Designing a minibinder for a Bacteroidota nucleotidyl transferase domain protein

The target is a polymerase nucleotidyl transferase domain-containing protein from Bacteroidota: MKTISKNITGNKLLMKIKSLVKTLTPDATLILYGSYARGDNRPDSDIDLLILLNKQKITMNEEHIIKYPLYDLAIETGQIISALVLPKDKWEQKHSITPFYENIQNEGIIL

The starting binder is: MADELLEKIDRFVERYKRRFDRQAAEAEASAGDDDDYRDELRKLFRRDLDLFLDRFDRRKKRLKDED

The two are predicted to dock like this:
């Protein structure tokens, strides 16, 4: 995982997303990935998020509580915000051999 | 005013659908040789698309009813 940089902390939308997710689910790990994490984004590039919850199962209601405010923010700003919401244990138990996991481990930024 | 908001929502929804196509291609590349994990990644991305569409279909319907 990469550490958060000034380029990220200076981005108002990313900091608003961080604050929103911390309010909605304080115990979650919020990971930025994709072009914003790599640093090769354009200003209008999609924002890709992985949200890992300290739970064995995630109900539909729990998922809605997190995702719907993010979708509302996305249309308000005109920038796509996409979030995968997973149990942390499932992410870690299924993942060490996949390129997707490796990409997030190498390029991801914990917000 | 409502017409402009509806058009903005429609364009945004179309961007989200095209993004799903891009994500599906990335899942193919990102899963390596593991077909089951590739399918699980596609399910995760498809679920994100489906929830987004559900959220905004209701808003679009409400705006049309005002016209």
């Amino acid at each position: 995982m990469k550490t958060i940089s000034k380029n990220i902390t200076g981005n108002k939308l990313l900091m608003k997303i961080k604050s929103l997710v911390k309010t909605l689910t304080p115990d979650a790990t919020l990971i930025l990935y994709g072009s914003y994490a790599r640093g090769d984004n354009r200003p209008d590039s999609d924002i890709d998020l992985l949200i890992l919850l300290n739970k064995q199962k995630i109900t539909m209601n729990e998922e809605h509580i997190i995702k719907y405010p993010l979708y509302d923010l996305a249309i308000e700003t005109g920038q796509i915000i996409s979030a995968l919401v997973l149990p942390k244990d499932k992410w870690e138990q299924k993942h060490s051999i996949t390129p997707f996991y490796e990409n997030i481990q190498n390029e991801g930024i914990i917000l | 005013m409502a017409d402009e908001l509806l058009e903005k929502i429609d364009r945004f929804v179309e961007r989200y659908k095209r993004r799903f196509d891009r994500q599906a291609a990335e899942a193919e590349a990102s899963a390596g040789d593991d077909d089951d994990y590739r399918d699980e990644l596609r399910k995760l991305f498809r679920r994100d698309l489906d929830l987004f569409l559900d959220r905004f279909d209701r808003r679009k319907k409400r705006l049309k009813d005002e016209d």

All structures and binding effects here are computed estimates that only experiments could confirm.

1. Does L51P+F52Y+R55Q impair binding relative to the reference, the best design so far? Yes, predicted binding is severely impaired. In the starting binder, L51 and F52 lean on target Y71, and R55 pairs with target D72. The variant finds no reliable pose, perhaps because proline disrupts the second helix, and the starting design remains the reference.

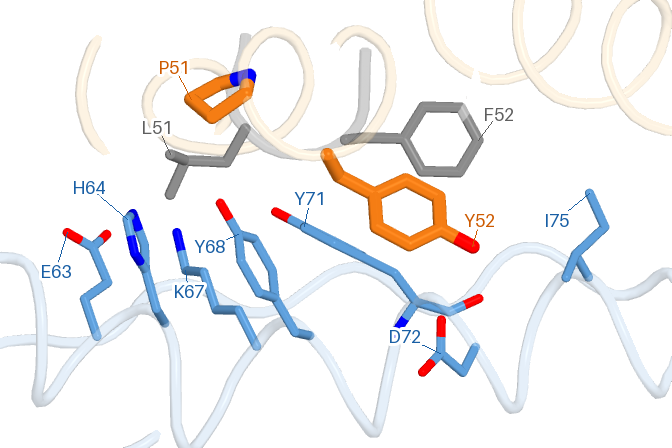
L51P and F52Y overlaid on the earlier pose near target E63, H64 and Y71, with old side chains gray, new ones orange and target residues blue. In every panel, a dashed line is a polar contact in that particular model; the text counts only contacts that most of the models share.

2. Does R19A+Y37W+E40V improve, impair or maintain binding? It likely maintains it, so the reference stays. A19 gives up salt bridges to target D46 and D48, and V40 the one to target K90. W37 reaches target F100, and binder Q23 takes over R19's hydrogen bond to target S82, which may compensate.

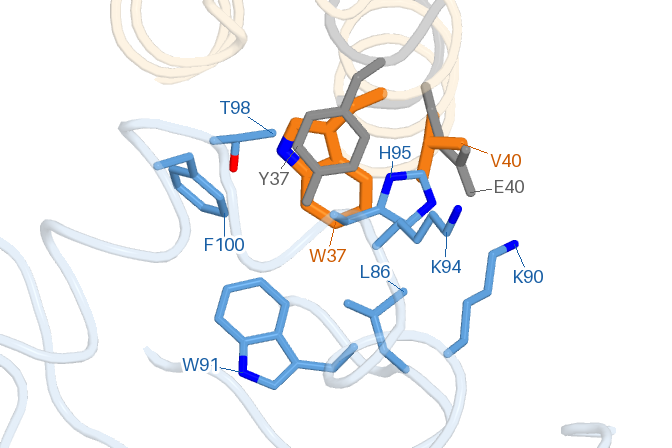
Y37W and E40V beside target K90, H95, T98 and F100.

3. Does R15V+L41D+L44I weaken or strengthen the binder's grip? It is predicted to weaken it, and the swaps are dropped. R15 pairs with target D46, while L41 and L44 cover target F100 and L86. No dependable pose emerges, but a charged aspartate facing an aromatic ring is a plausible liability.

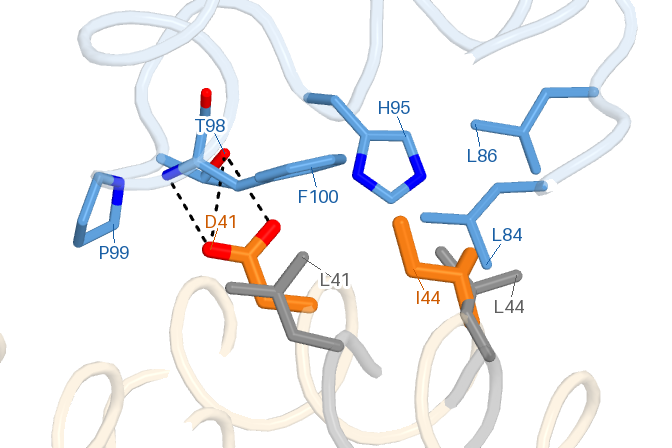
L44I and L41D near target L84, L86 and F100.

4. Does S30V make a better or a worse binder? Neither; it is computed to be comparable and is not kept. Serine and valine both only graze target P99, F100 and N103.

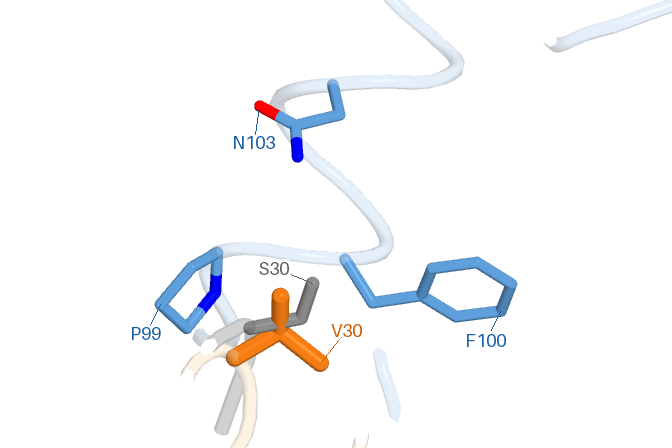
S30V next to target P99, F100 and N103.

5. Does R55H leave binding intact? Yes, and it improves predicted binding, giving a new reference. Histidine trades the salt bridge with target D72 for a hydrogen bond, keeps target Y68 and adds Y71. A compact polar ring probably suits these tyrosines better than a flexible arginine.

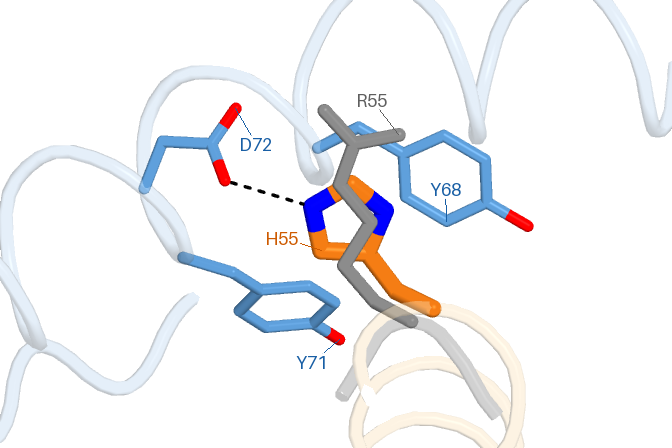
R55H with target Y68, Y71 and D72.

6. Does F45Y impair binding? No, predicted binding is left intact, and the reference stands. Either ring rests against target L84, and the added hydroxyl finds no steady partner.

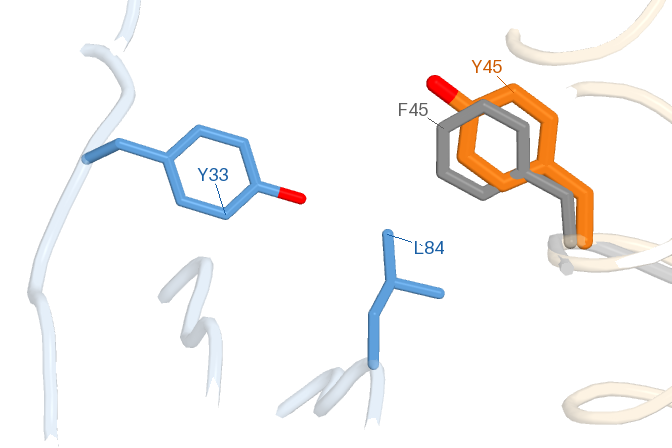
F45Y near target Y33 and L84.

7. Does R59K improve, impair or maintain binding? It likely maintains it, and R59 stays. Lysine preserves both the positive charge and the salt bridge to target D72.

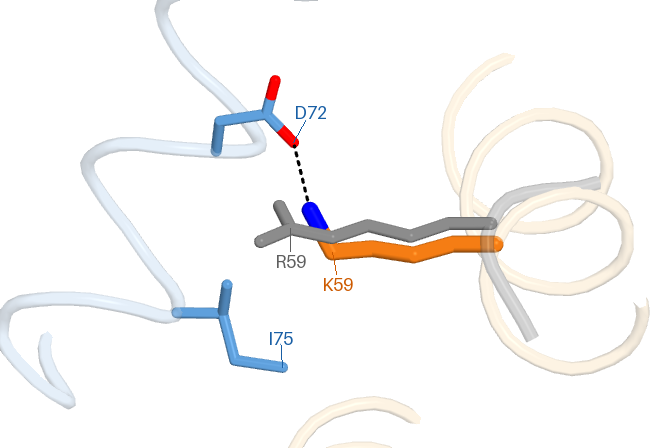
R59K beside target D72 and I75.

8. Does E40M+L41F+F56Y weaken or strengthen the grip? Neither; the modelled grip is essentially unchanged, and nothing is adopted. M40 exchanges salt bridges with target K90 and K94 for contact with H95 and T98. F41 still meets target F100, while Y56 retreats from target Y71 and I75. Gains and losses may cancel.

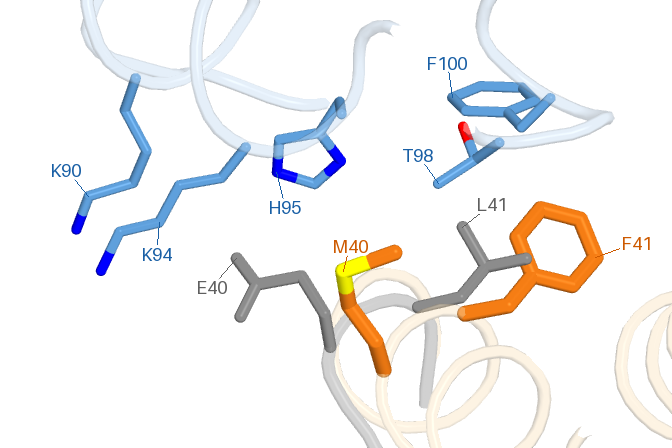
E40M and L41F among target K90, K94, H95, T98 and F100.

9. Does R22E+E40R+D48A make a better or a worse binder? A far worse one by prediction, with no trustworthy pose, so it is discarded. R22 pairs with target D46 and E40 with target K90 and K94, so both reversals could cause repulsion. Alanine also cannot reproduce binder D48's side-chain bonds to target K67, Y71 and S82.

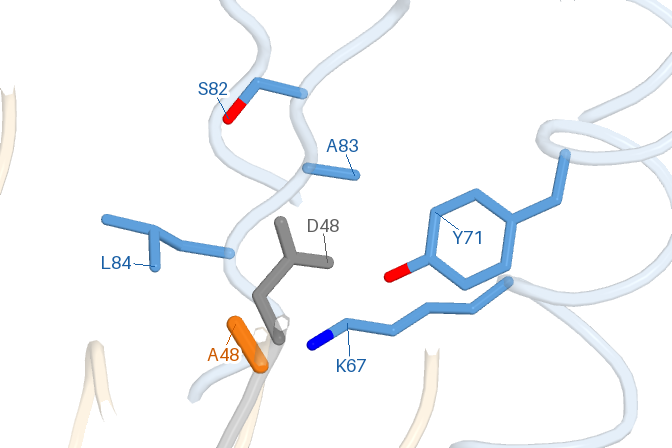
D48A near target K67, Y71 and S82.

10. Does R15K+L41K+D48S leave binding intact? No, it impairs predicted binding and is set aside. K15 keeps the hydrogen bond to the backbone of target G78, but K41 loses target F100, and S48 retains only a backbone hydrogen bond to target Y71. Either loss could explain the decline.

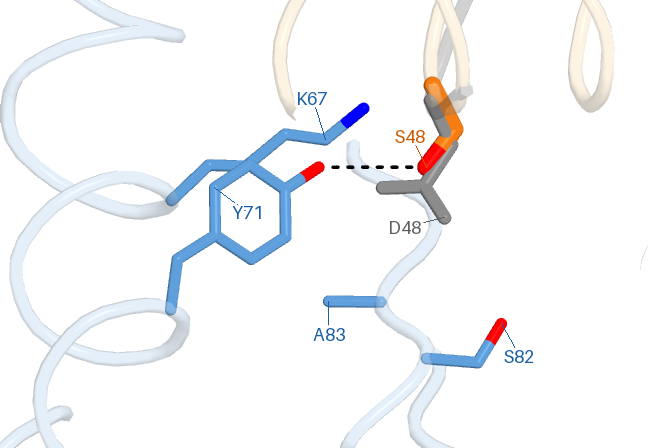
D48S near target K67, Y71, S82 and A83.

11. Does Y37Q+L44V+F52W impair binding? Yes, predicted binding is impaired, and the reference holds. Q37 abandons target T98, P99 and F100 for I97. V44 keeps its partners, and W52 adds target A74, but binder R15 and D48 each lose a hydrogen bond. Both the missing ring at 37 and the extra bulk at 52 may contribute.

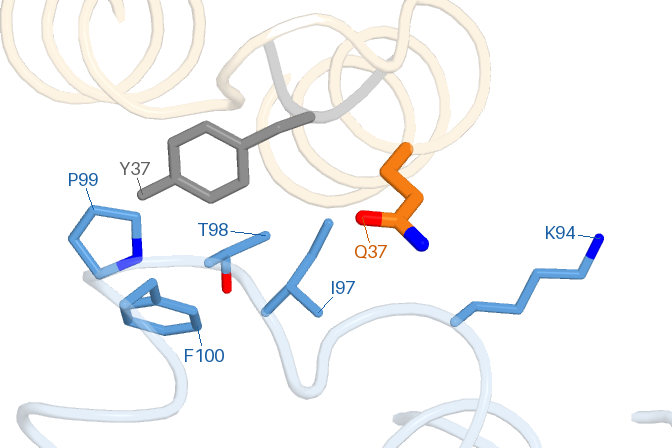
Y37Q near target I97, T98, P99 and F100.

12. Does Y37M improve, impair or maintain binding? It likely maintains it and is not carried forward. Methionine lies along target K94 and T98, releasing P99 and F100. A long nonpolar side chain can apparently stand in for the ring.

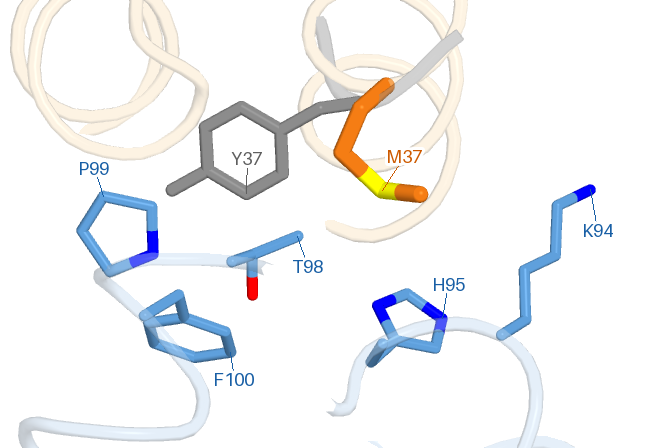
Y37M beside target K94, T98, P99 and F100.

13. Does R59Y weaken or strengthen the grip? Neither, according to the prediction, so the reference is unchanged. Tyrosine loses the salt bridge to target D72 and forms nothing lasting in its place, suggesting that this charge pair contributes little.

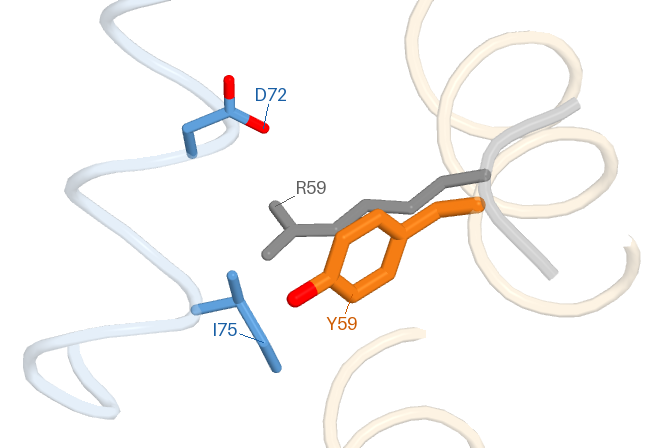
R59Y near target D72 and I75.

14. Does Y16R+Y37W+K43A make a better or a worse binder? A better one by prediction, and it becomes the reference. R16 only brushes target I80, which Y16 lay against, and position 43 has no lasting contact either way. W37 spreads over target W91, H95, T98 and F100, while binder S30 gains a backbone hydrogen bond with F100. The larger ring may help, though it brought no net gain alongside the other swaps in variant 2.

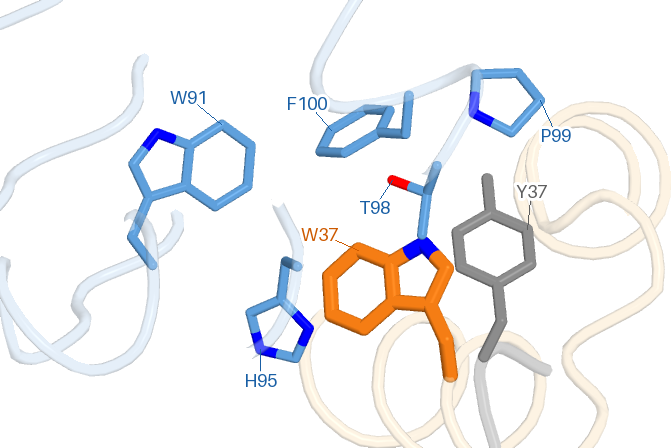
Y37W among target W91, H95, T98 and F100.

15. Does I9L+A31F+D67L leave binding intact? Yes, and predicted binding improves, so all three enter the reference. F31 covers target T98 and P99, where alanine hardly reached. L9 loosens from target I75 as binder F52 and R59 move against it, and position 67 stays clear of the target. The added nonpolar contact may outweigh the loss of binder S30's hold on target F100, though no swap is tested alone.

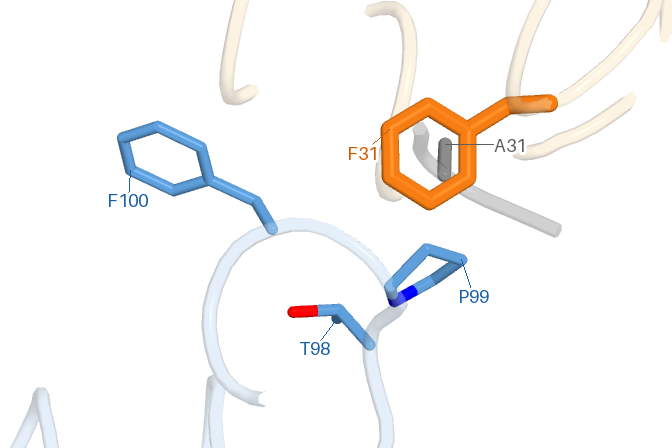
A31F beside target T98, P99 and F100.

16. Does F12M+F31W+E40Q impair binding? No, computed binding is about the same, and the reference stays. M12 keeps target A74, I75, G78 and I80, but W31 merely skims target P99, and Q40 loses the salt bridge to target K90. New hydrogen bonds from binder K8 and R15 to the target backbone may offset this.

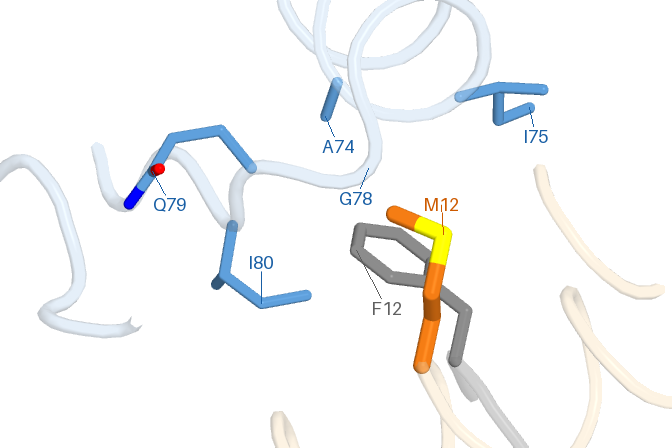
F12M against target A74, I75, G78, Q79 and I80.

17. Does D48V+F52Y+H55M improve, impair or maintain binding? It likely impairs it greatly and is rejected. V48 touches target Y71 but forfeits aspartate's salt bridge to K67 and hydrogen bonds to Y71, S82 and A83. Y52 gains a hydrogen bond to the backbone of target I81, while M55 loses the one to target D72. The dismantled network at 48 is a likely cause, although the swaps cannot be separated.

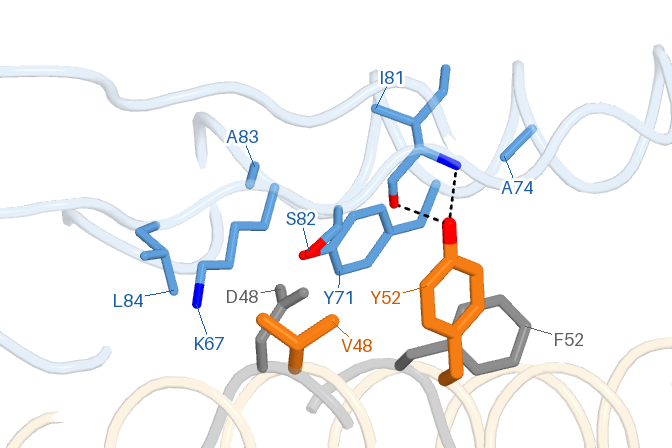
D48V and F52Y near target K67, Y71, I81, S82 and A83.

The best design is variant 15, which carries I9L+Y16R+A31F+Y37W+K43A+R55H+D67L and is predicted to bind far better than the start: MADELLEKLDRFVERRKRRFDRQAAEAEASFGDDDDWRDELRALFRRDLDLFLDHFDRRKKRLKDEL

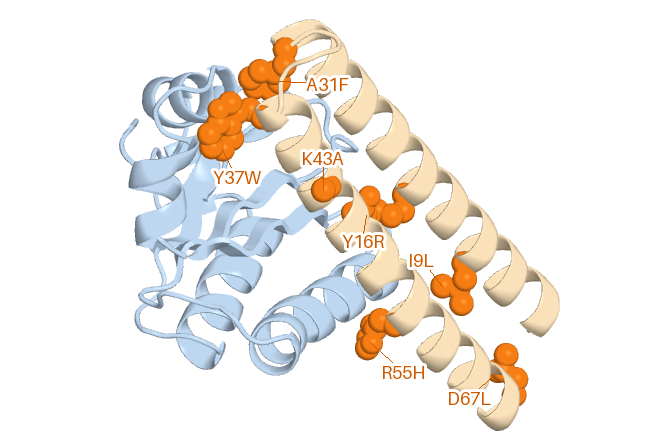
The final complex, with the target pale blue, the binder pale orange and side chains that differ from the start as orange spheres.

The predictions favor a binder with aspartate at 48, bonded to target K67, Y71, S82 and A83. Around target Y68, Y71 and D72 they favor leucine at 51, phenylalanine at 52 and histidine at 55, the only swap to improve predicted binding alone. Binder F12 covers the stretch from target A74 to I80, while R19 and R22 complement target D46.

The target patch formed by L84, L86, H95, T98, P99 and F100 appears to want nonpolar side chains, supplied by binder F31, W37, L41, L44 and F45. Positions 30 and 59 tolerate the swaps tried, and several salt bridges seem dispensable.

The changes to avoid are replacing binder D48 or F52, putting a charge at 41, placing proline in the second helix and reversing the charges at 22 and 40. Each appears only in combined variants with poorer predicted binding, so its individual cost remains an inference.